Designing a minibinder for a Nocardia RAMA domain-containing protein

Target sequence: MKAIEVDDGVAATIEALSNAWAVPTADVVGRLLTTFLATTAPSTTTGSQPSAATATGHDVYCLYAGTRVHGHFDTATETLTITDGTLAGQTFRSPSEAARAVVNALKPGVNANRNGWTFWRVTNGDLLDVLRTR

Starting binder sequence: SRLERKIRNMIERNKKFVEQIKAFAKISPEKRRDYRNALKMLKSNEEELEAAAERAAAADSDAELAKVESDYEAIKEQMENTQMEIFFLMAAN

Structure prediction before any mutation:
């Protein structure tokens, strides 16, 4: 077992996660490292192109299972087209349907129902919910 | 029910997590929006857990309890991912 010195804020956050997850701090560190390594795996957006500027079209993304998935959301129709990965080119009738597809593709067998308005984000980091017309 | 208690325990742990993070958070100006949005997502998930706890308390069949437990697991996963995001936002400061 090794001791590692970390900033007080980092240590406090790791303890907070340990309490929130009800696991030892070593397990927290292991999960964070696994997530970080999965997030830094090659995941290119070279198949994604900037959308033509329209009043209704927005580039969006989600982070799920260590994978960033990109899409294009049409505010007028509230449809979402996934633009990279194995689902690239598929258009869904709602952000929630698109979220379900992502979860099914990345973690088959789990309950895939998600609130799409909080699952997806606009590229500036805001939740997609800020674009909801109602 | 055991499911209701499990869900309510998670609500309480999340409330304590948020309290702790707010006490220690030093978020750079460029990450402040992401931090606020992460807290907003945790609040939304907490509200979904409150509803799930009520469904668990009112459930009158094993089938309904299983459905509530499945929904709980989905909410839990999103909360844990969001809590990780908050860690990464703070660690990058």
């Amino acid at each position: 077992m090794k001791a590692i010195e970390v900033d007080d804020g980092v240590a406090a956050t790791i303890e907070a996660l340990s309490n929130a997850w009800a696991v030892p701090t070593a397990d927290v560190v292991g999960r964070l490292l696994t997530t970080f390594l999965a997030t830094t795996a090659p995941s290119t957006t070279t198949g994604s192109q900037p959308s033509a500027a329209t009043a209704t079209g927005h580039d969006v993304y989600c982070l799920y299972a260590g994978t960033r998935v990109h899409g294009h959301f049409d505010t007028a129709t509230e449809t979402l087209t996934i633009t990279d990965g194995t689902l690239a080119g598929q258009t869904f009738r709602s952000p929630s349907e698109a979220a379900r597809a992502v979860v099914n593709a990345l973690k088959p067998g789990v309950n895939a129902n998600r609130n799409g308005w909080t699952f997806w984000r606009v590229t500036n980091g805001d939740l997609l919910d800020v674009l909801r017309t109602r | 029910s055991r499911l209701e208690r499990k869900i309510r325990n998670m609500i309480e742990r999340n409330k304590k997590f948020v309290e702790q993070i707010k006490a220690f958070a030093k978020i750079s100006p460029e990450k402040r929006r992401d931090y606020r949005n992460a807290l907003k997502m945790l609040k939304s998930n907490e509200e979904e857990l409150e509803a799930a706890a009520e469904r668990a308390a009112a459930a009158d069949s094993d089938a309904e309890l299983a459905k509530v437990e499945s929904d709980y697991e989905a909410i839990k996963e999103q909360m844990e991912n969001t809590q990780m995001e908050i860690f990464f936002l703070m660690a990058a400061n």

All structures and outcomes here are computed predictions, not measurements, and real binding may differ.

Trial 1. Problem: L3, in the binder's first helix, has no stable contact with the target. What does L3I do? Solution: It is predicted to be tolerated but brings no gain, so the starting design stays. I3 makes no stable contact either, although binder R33 now reaches target N124. Swapping similar hydrophobic side chains outside the interface probably matters little.

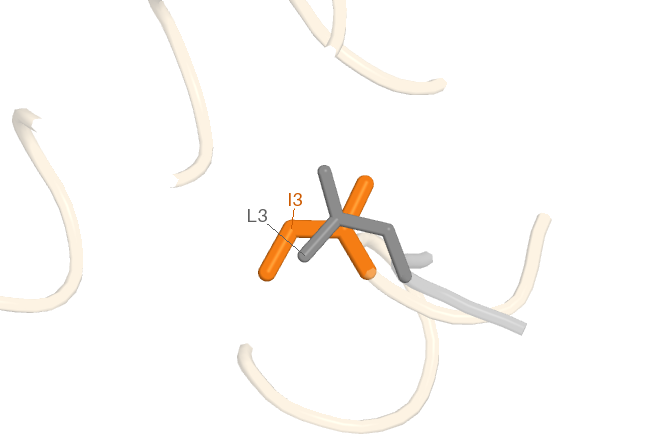
L3I, with no target residue near enough to draw; close-ups show the old side chain in gray, the new one in orange and target residues in blue. The close-ups each come from a single predicted structure, whose polar contacts are dashed; the text goes by what most predictions agree on, which may be fewer bonds.

Trial 2. Problem: Binder E48, in helix 2, grazes target N115, and binder E80, in helix 3, rests against target W21. What happens when E48D and E80D shorten both? Solution: The variant scores far below the starting design and cannot be placed reliably on the target. Aspartate keeps the charge but has less carbon chain to lay against a tryptophan ring, which may matter at position 80, though either mutation could be responsible.

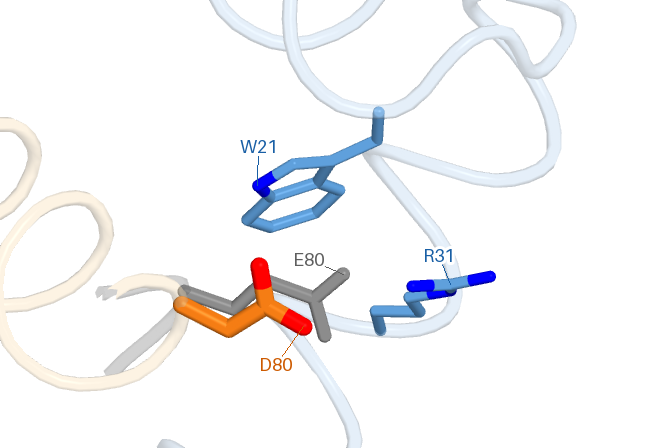
E80D near target W21 and R31, with the variant laid onto the earlier design's pose.

Trial 3. Problem: Binder F17, in helix 1, covers target A16, L17 and A20. How does F17L fare? Solution: This single mutation is predicted to be severely damaging. No dependable binding arrangement remains. Leucine is also hydrophobic, so the likely lesson concerns shape: a broad, flat ring may cover this alanine-rich helix surface as a smaller, branched side chain cannot.

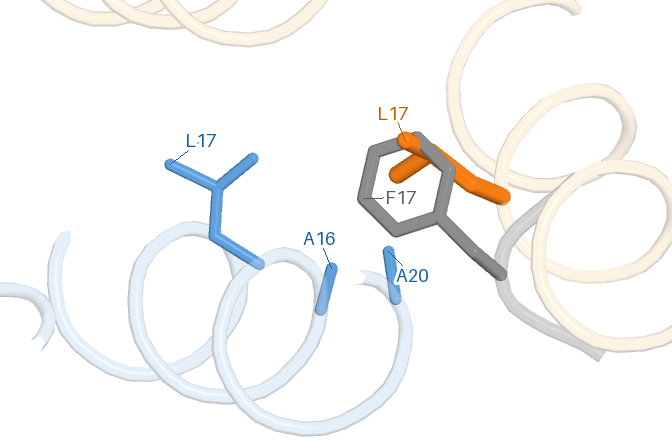
F17L beside target A16, L17 and A20.

Trial 4. Problem: Binder F17 lies on target A16, L17 and A20, and binder R33 forms a salt bridge with target D126. Binder E77 hydrogen-bonds to target Y64 and pairs with target K107 and R114. What follows from F17H, R33F and E77Q? Solution: The variant is expected to be a weaker binder than the starting design. Its placement is uncertain. A more polar ring on a hydrophobic patch and the removal of two paired charges are all plausible causes.

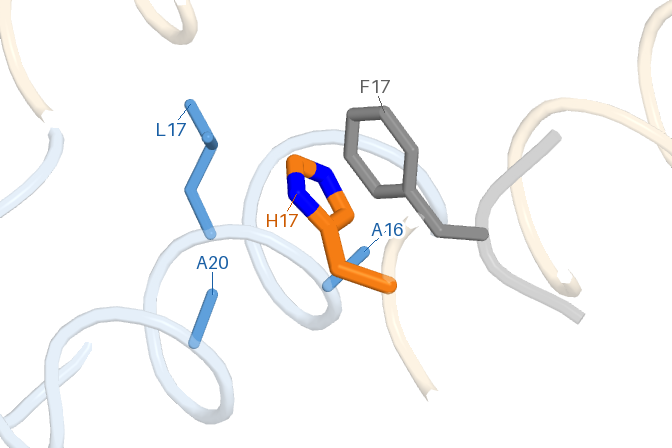
F17H beside target A16, L17 and A20.

Trial 5. Problem: In binder helix 3, S70 hydrogen-bonds to target N111, E80 leans on target W21, and E85 forms a salt bridge with target R121. What is the effect of S70D, E80D and E85I? Solution: Together they are predicted to be highly damaging, and the complex is too uncertain to read contacts from. Isoleucine cannot keep the salt bridge. E80D also featured in trial 2, which makes it a suspect without isolating it.

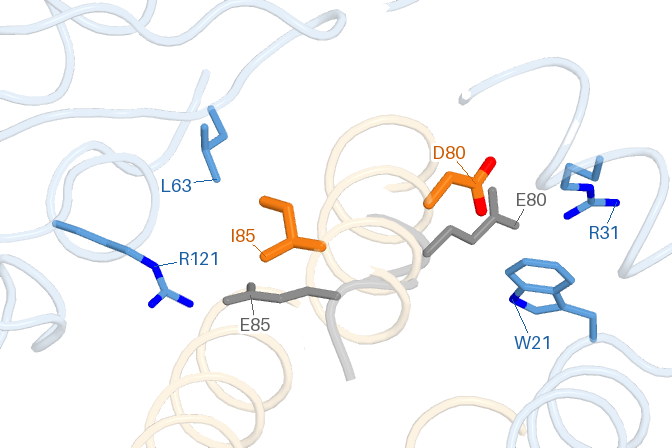
E80D and E85I with target W21, R31, L63 and R121.

Trial 6. Problem: In binder helix 3, M84 touches target W21, L32 and T35, while F87 sits among target V10, T13, I14, L17 and L32. How do M84F and F87I change the prediction? Solution: The pair scores below the starting design, with no trustworthy position on the target. A rigid ring may fit poorly where methionine could bend, or isoleucine may underfill the hydrophobic site around position 87.

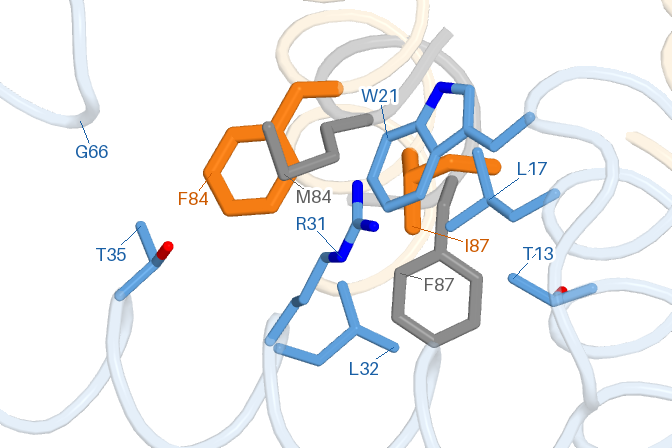
M84F and F87I among target T13, L17, W21, L32 and T35.

Trial 7. Problem: In binder helix 3, A74 touches target R114, and E77 bonds with target Y64, K107 and R114. What do A74S and E77D do? Solution: The variant is expected to be a stronger binder and becomes the best design so far. S74 hydrogen-bonds to target N111 and the backbone of target N113. D77 keeps the hydrogen bond and both salt bridges, and also rests against target R114. Elsewhere, binder D34 gains a salt bridge to target R68. Short polar side chains seem to suit this polar loop, though the credit cannot be divided.

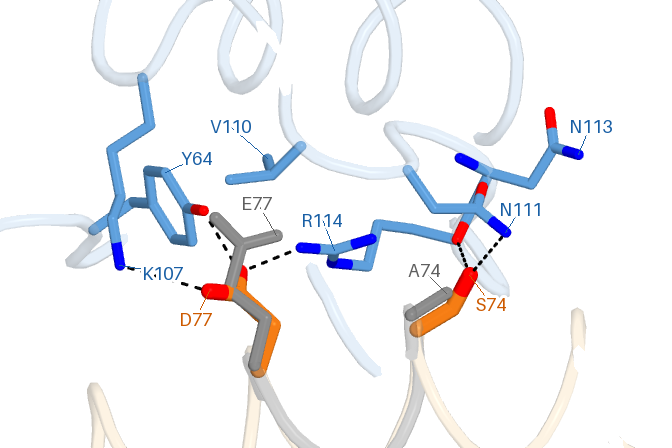
A74S and E77D with target Y64, K107, N111, N113 and R114.

Trial 8. Problem: Binder N45, in helix 2, makes no lasting target contact. What comes of N45R? Solution: It scores below the best design so far and is dropped. R45 only brushes target T118 and L127, while binder S74 loses its hydrogen bonds to target N111 and N113. The long, charged side chain may shift how the binder sits while offering little in return.

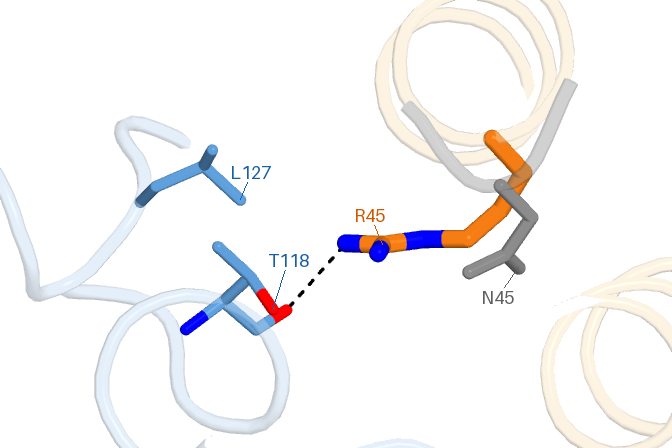
N45R near target T118 and L127.

Trial 9. Problem: Binder R13 hydrogen-bonds to the backbone of target A20 and touches target A22. Binder E48 skims target N115 and T118, and binder Q83 hydrogen-bonds to target W21. What results from R13P, E48P and Q83I? Solution: A much weaker binder than the best design so far is expected, and no reliable complex emerges. Proline lacks the backbone NH that a helix uses for hydrogen bonding, so helices 1 and 2 may be disrupted. Isoleucine also cannot replace glutamine's hydrogen bond.

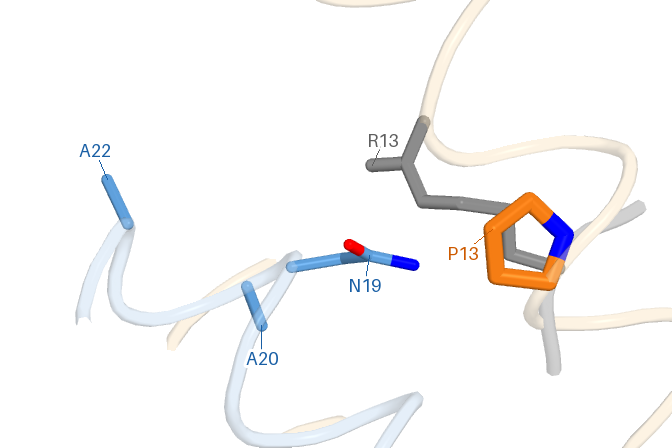
R13P beside target N19, A20 and A22.

Trial 10. Problem: Binder R2 has no regular target partner, binder F24 touches target A12 and T13, and binder S44 touches target T118. How do R2Y, F24I and S44H fare? Solution: The combination is predicted to be advantageous, and all three are carried forward. Y2 stays off the interface, I24 touches target A12, and H44 still meets target T118. Histidine may cover that threonine more fully, but the contacts do not clearly explain the gain.

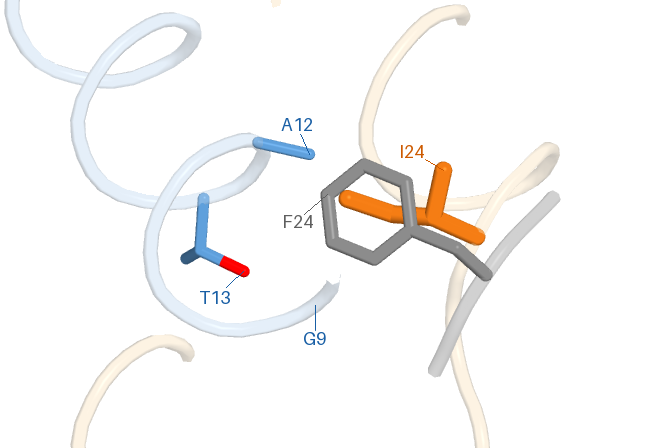
F24I with target G9, A12 and T13.

Trial 11. Problem: Binder F17 covers target A16, L17 and A20, and binder F87 contacts target V10, T13, L17 and L32. What happens with F17R and F87W? Solution: The variant scores far below the best design so far, and its position on the target is unresolved. Arginine brings a charge to a nonpolar patch, and tryptophan may be too large for its site. Either could account for the loss.

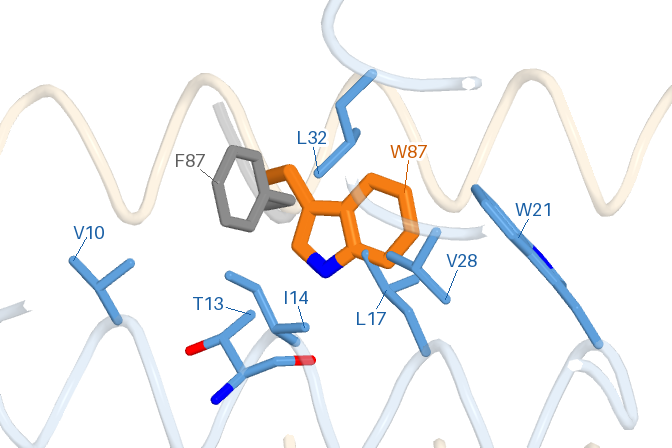
F87W among target V10, T13, I14, L17 and L32, with the variant laid onto the earlier design's pose.

Trial 12. Problem: Binder R33 hydrogen-bonds to the backbone of target N124, and binder S74 to target N111 and N113. Binder M84 touches target W21, L32 and T35. What do R33Q, S74E and M84Y do? Solution: They are predicted to be damaging and are not kept. Q33 scarcely reaches target N124. E74 bonds instead to the backbone of target R114 and N115, and binder S70 loses its bonds to target N111. Y84 leaves target W21 and reaches target A65 and G66. The new contacts probably fail to make up for those lost.

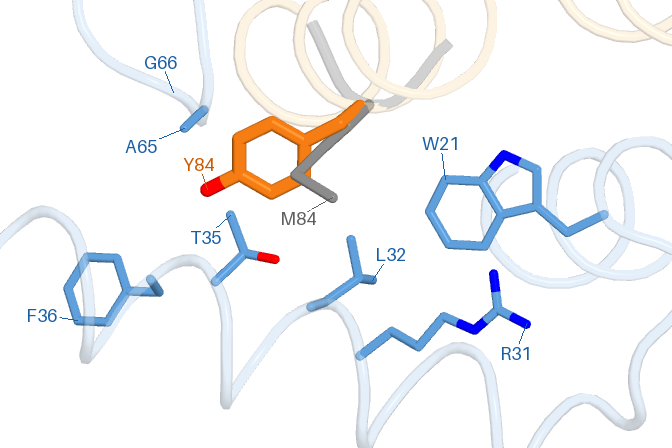
M84Y with target W21, L32, T35, A65 and G66.

Trial 13. Problem: Binder N37, in helix 2, touches target G125 and hydrogen-bonds to its backbone. What is the effect of N37A? Solution: The variant scores far above the best design so far and takes its place. A37 rests against target R121, and binder F88 regains contact with target T35. A methyl group may let helix 2 settle more comfortably, and alanine favors a helix more than asparagine does. These benefits could outweigh the lost hydrogen bond.

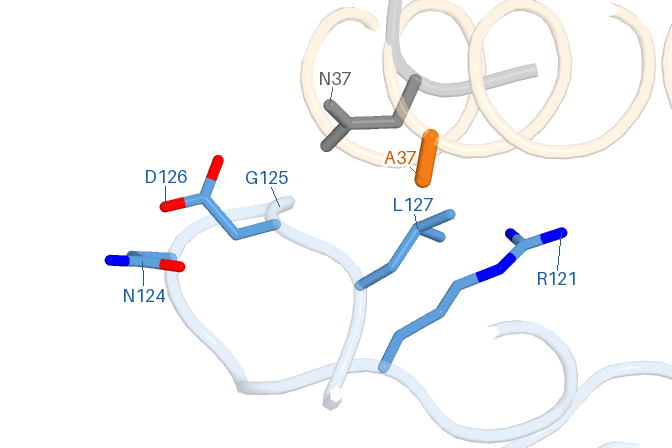
N37A with target R121, N124, G125, D126 and L127.

Trial 14. Problem: Neither N9, in binder helix 1, nor N45, in binder helix 2, consistently touches the target. How do N9S and N45R fare? Solution: The result is expected to be a weaker binder than the best design so far. S9 stays off the interface, while R45 hydrogen-bonds to the side chain and backbone of target T118. These contacts do not explain the decline, but it echoes that of N45R alone.

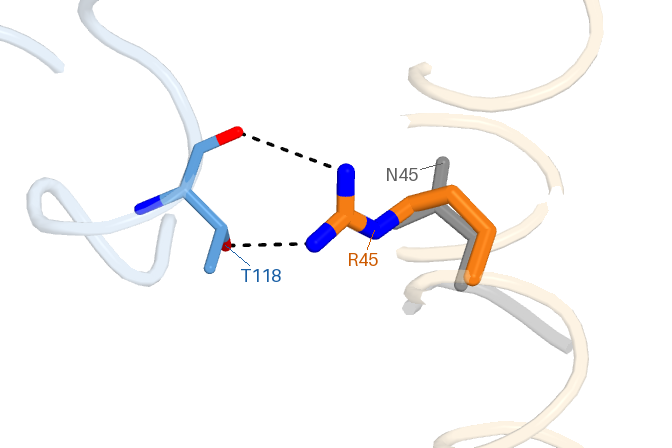
N45R beside target T118.

Trial 15. Problem: Binder N45 has no stable contact, and binder M90 grazes target T13. Binder N81, in helix 3, touches target Y64 and hydrogen-bonds to the backbone of target A65. What follows from N45R, N81E and M90I? Solution: The set is predicted to be very damaging and is discarded. R45 bonds to target T118, E81 keeps the old contacts and adds a salt bridge to target K107, and I90 still grazes target T13. However, binder D34 loses its salt bridge to target R121, and binder K40 leaves target L127. The local gains may come at the expense of helix 2.

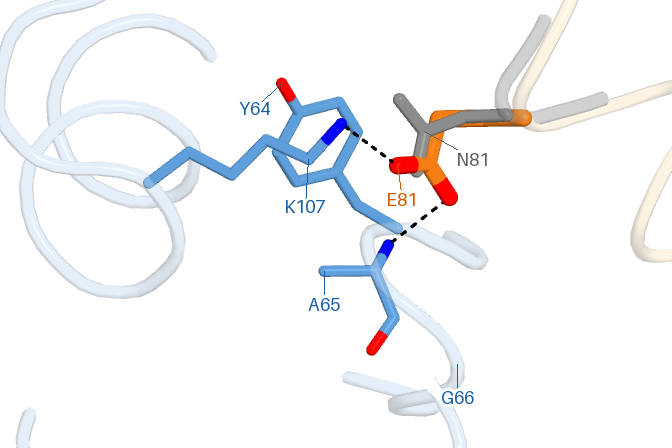
N81E with target Y64, A65, G66 and K107.

Trial 16. Problem: Binder Q20, in helix 1, touches target A16. Binder N45 lacks a regular partner, and binder N81 meets target Y64 and A65. What do Q20L, N45R and N81E do? Solution: The variant scores about level with the best design so far, which stays. L20 touches target A16, R45 bonds to target T118, and E81 again adds the salt bridge to target K107. Leucine may suit the nonpolar alanine well enough to offset a cost from the other mutations.

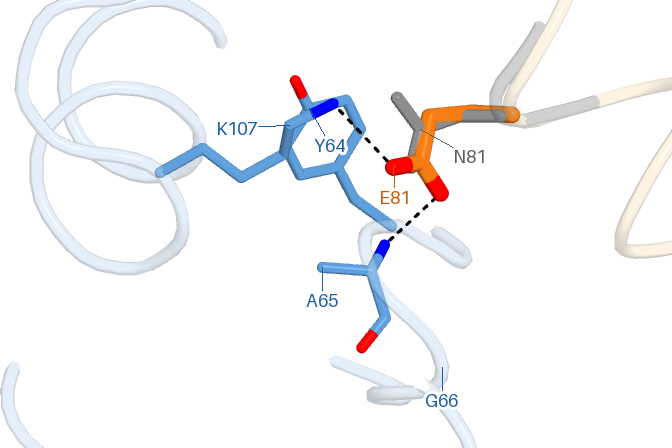
N81E near target Y64, A65, G66 and K107.

Trial 17. Problem: Binder N45 again starts without a stable contact, and binder N81 against target Y64 and A65. What happens with just N45R and N81E? Solution: The pair scores far below the best design so far. R45 merely brushes target T118 and F119, E81 now touches only target L63, and binder D34 loses its salt bridges to target R68 and R121. Trial 16 differs only by Q20L, so that mutation is predicted to be advantageous in this background, perhaps through better hydrophobic contact. It is untested alone.

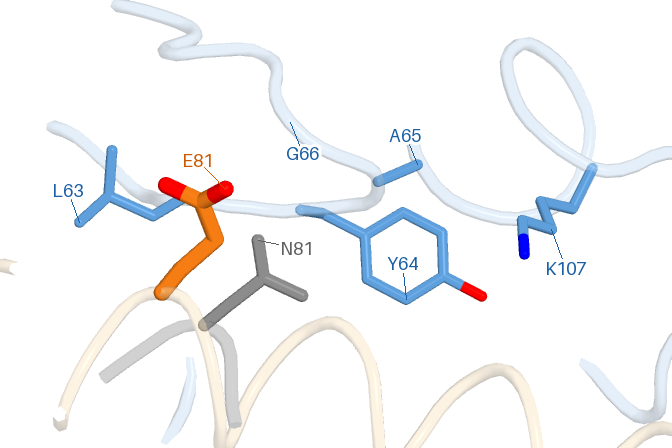
N81E with target L63, Y64, A65, G66 and K107.

The best design overall comes from trial 13. It carries R2Y, F24I, N37A, S44H, A74S and E77D, and is expected to be a much stronger binder than the starting design.

Final binder sequence: SYLERKIRNMIERNKKFVEQIKAIAKISPEKRRDYRAALKMLKHNEEELEAAAERAAAADSDAELAKVESDYESIKDQMENTQMEIFFLMAAN

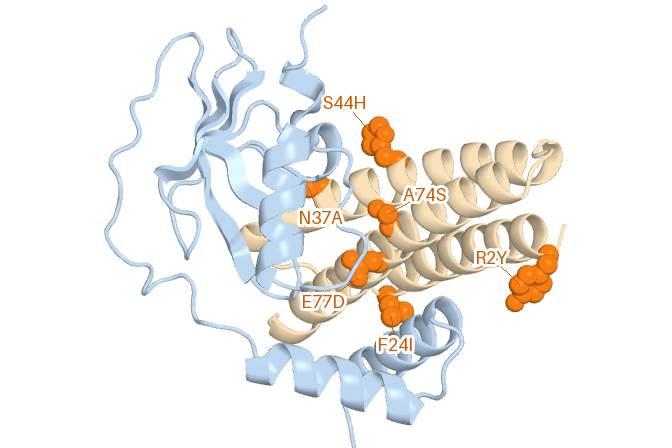
The final complex, with the target in pale blue, the binder in pale orange and side chains that differ from the start as orange spheres.

The predictions favor well-fitted hydrophobic side chains against the target's N-terminal helices. Binder F17 covers target A16, L17 and A20, and even leucine is a poor substitute. Binder M84, F87 and F88 cover the surface that includes target L17, W21, L32 and F36, while binder E80 and Q83 flank target W21. Variants altering binder positions 80, 83, 84 or 87 all score lower, though each carries more than one mutation.

Along the target's polar surface, the predictions favor small hydrogen-bonding residues and acids facing positive charges. Binder S70 and S74 engage the loop around target N111, binder D77 pairs with target K107 and R114, and binder D34 and E85 pair with target R121. At binder position 37, beside that same arginine, small, helix-friendly alanine gives the clearest gain from a lone mutation.

The predictions argue against prolines within the binder's helices, replacements for F17 or F87, and shortening E80. They also disfavor binder N45R, especially together with N81E, unless something like Q20L compensates. An added hydrogen bond or salt bridge is no guarantee of a better predicted binder, and should be weighed against what the rest of the interface loses.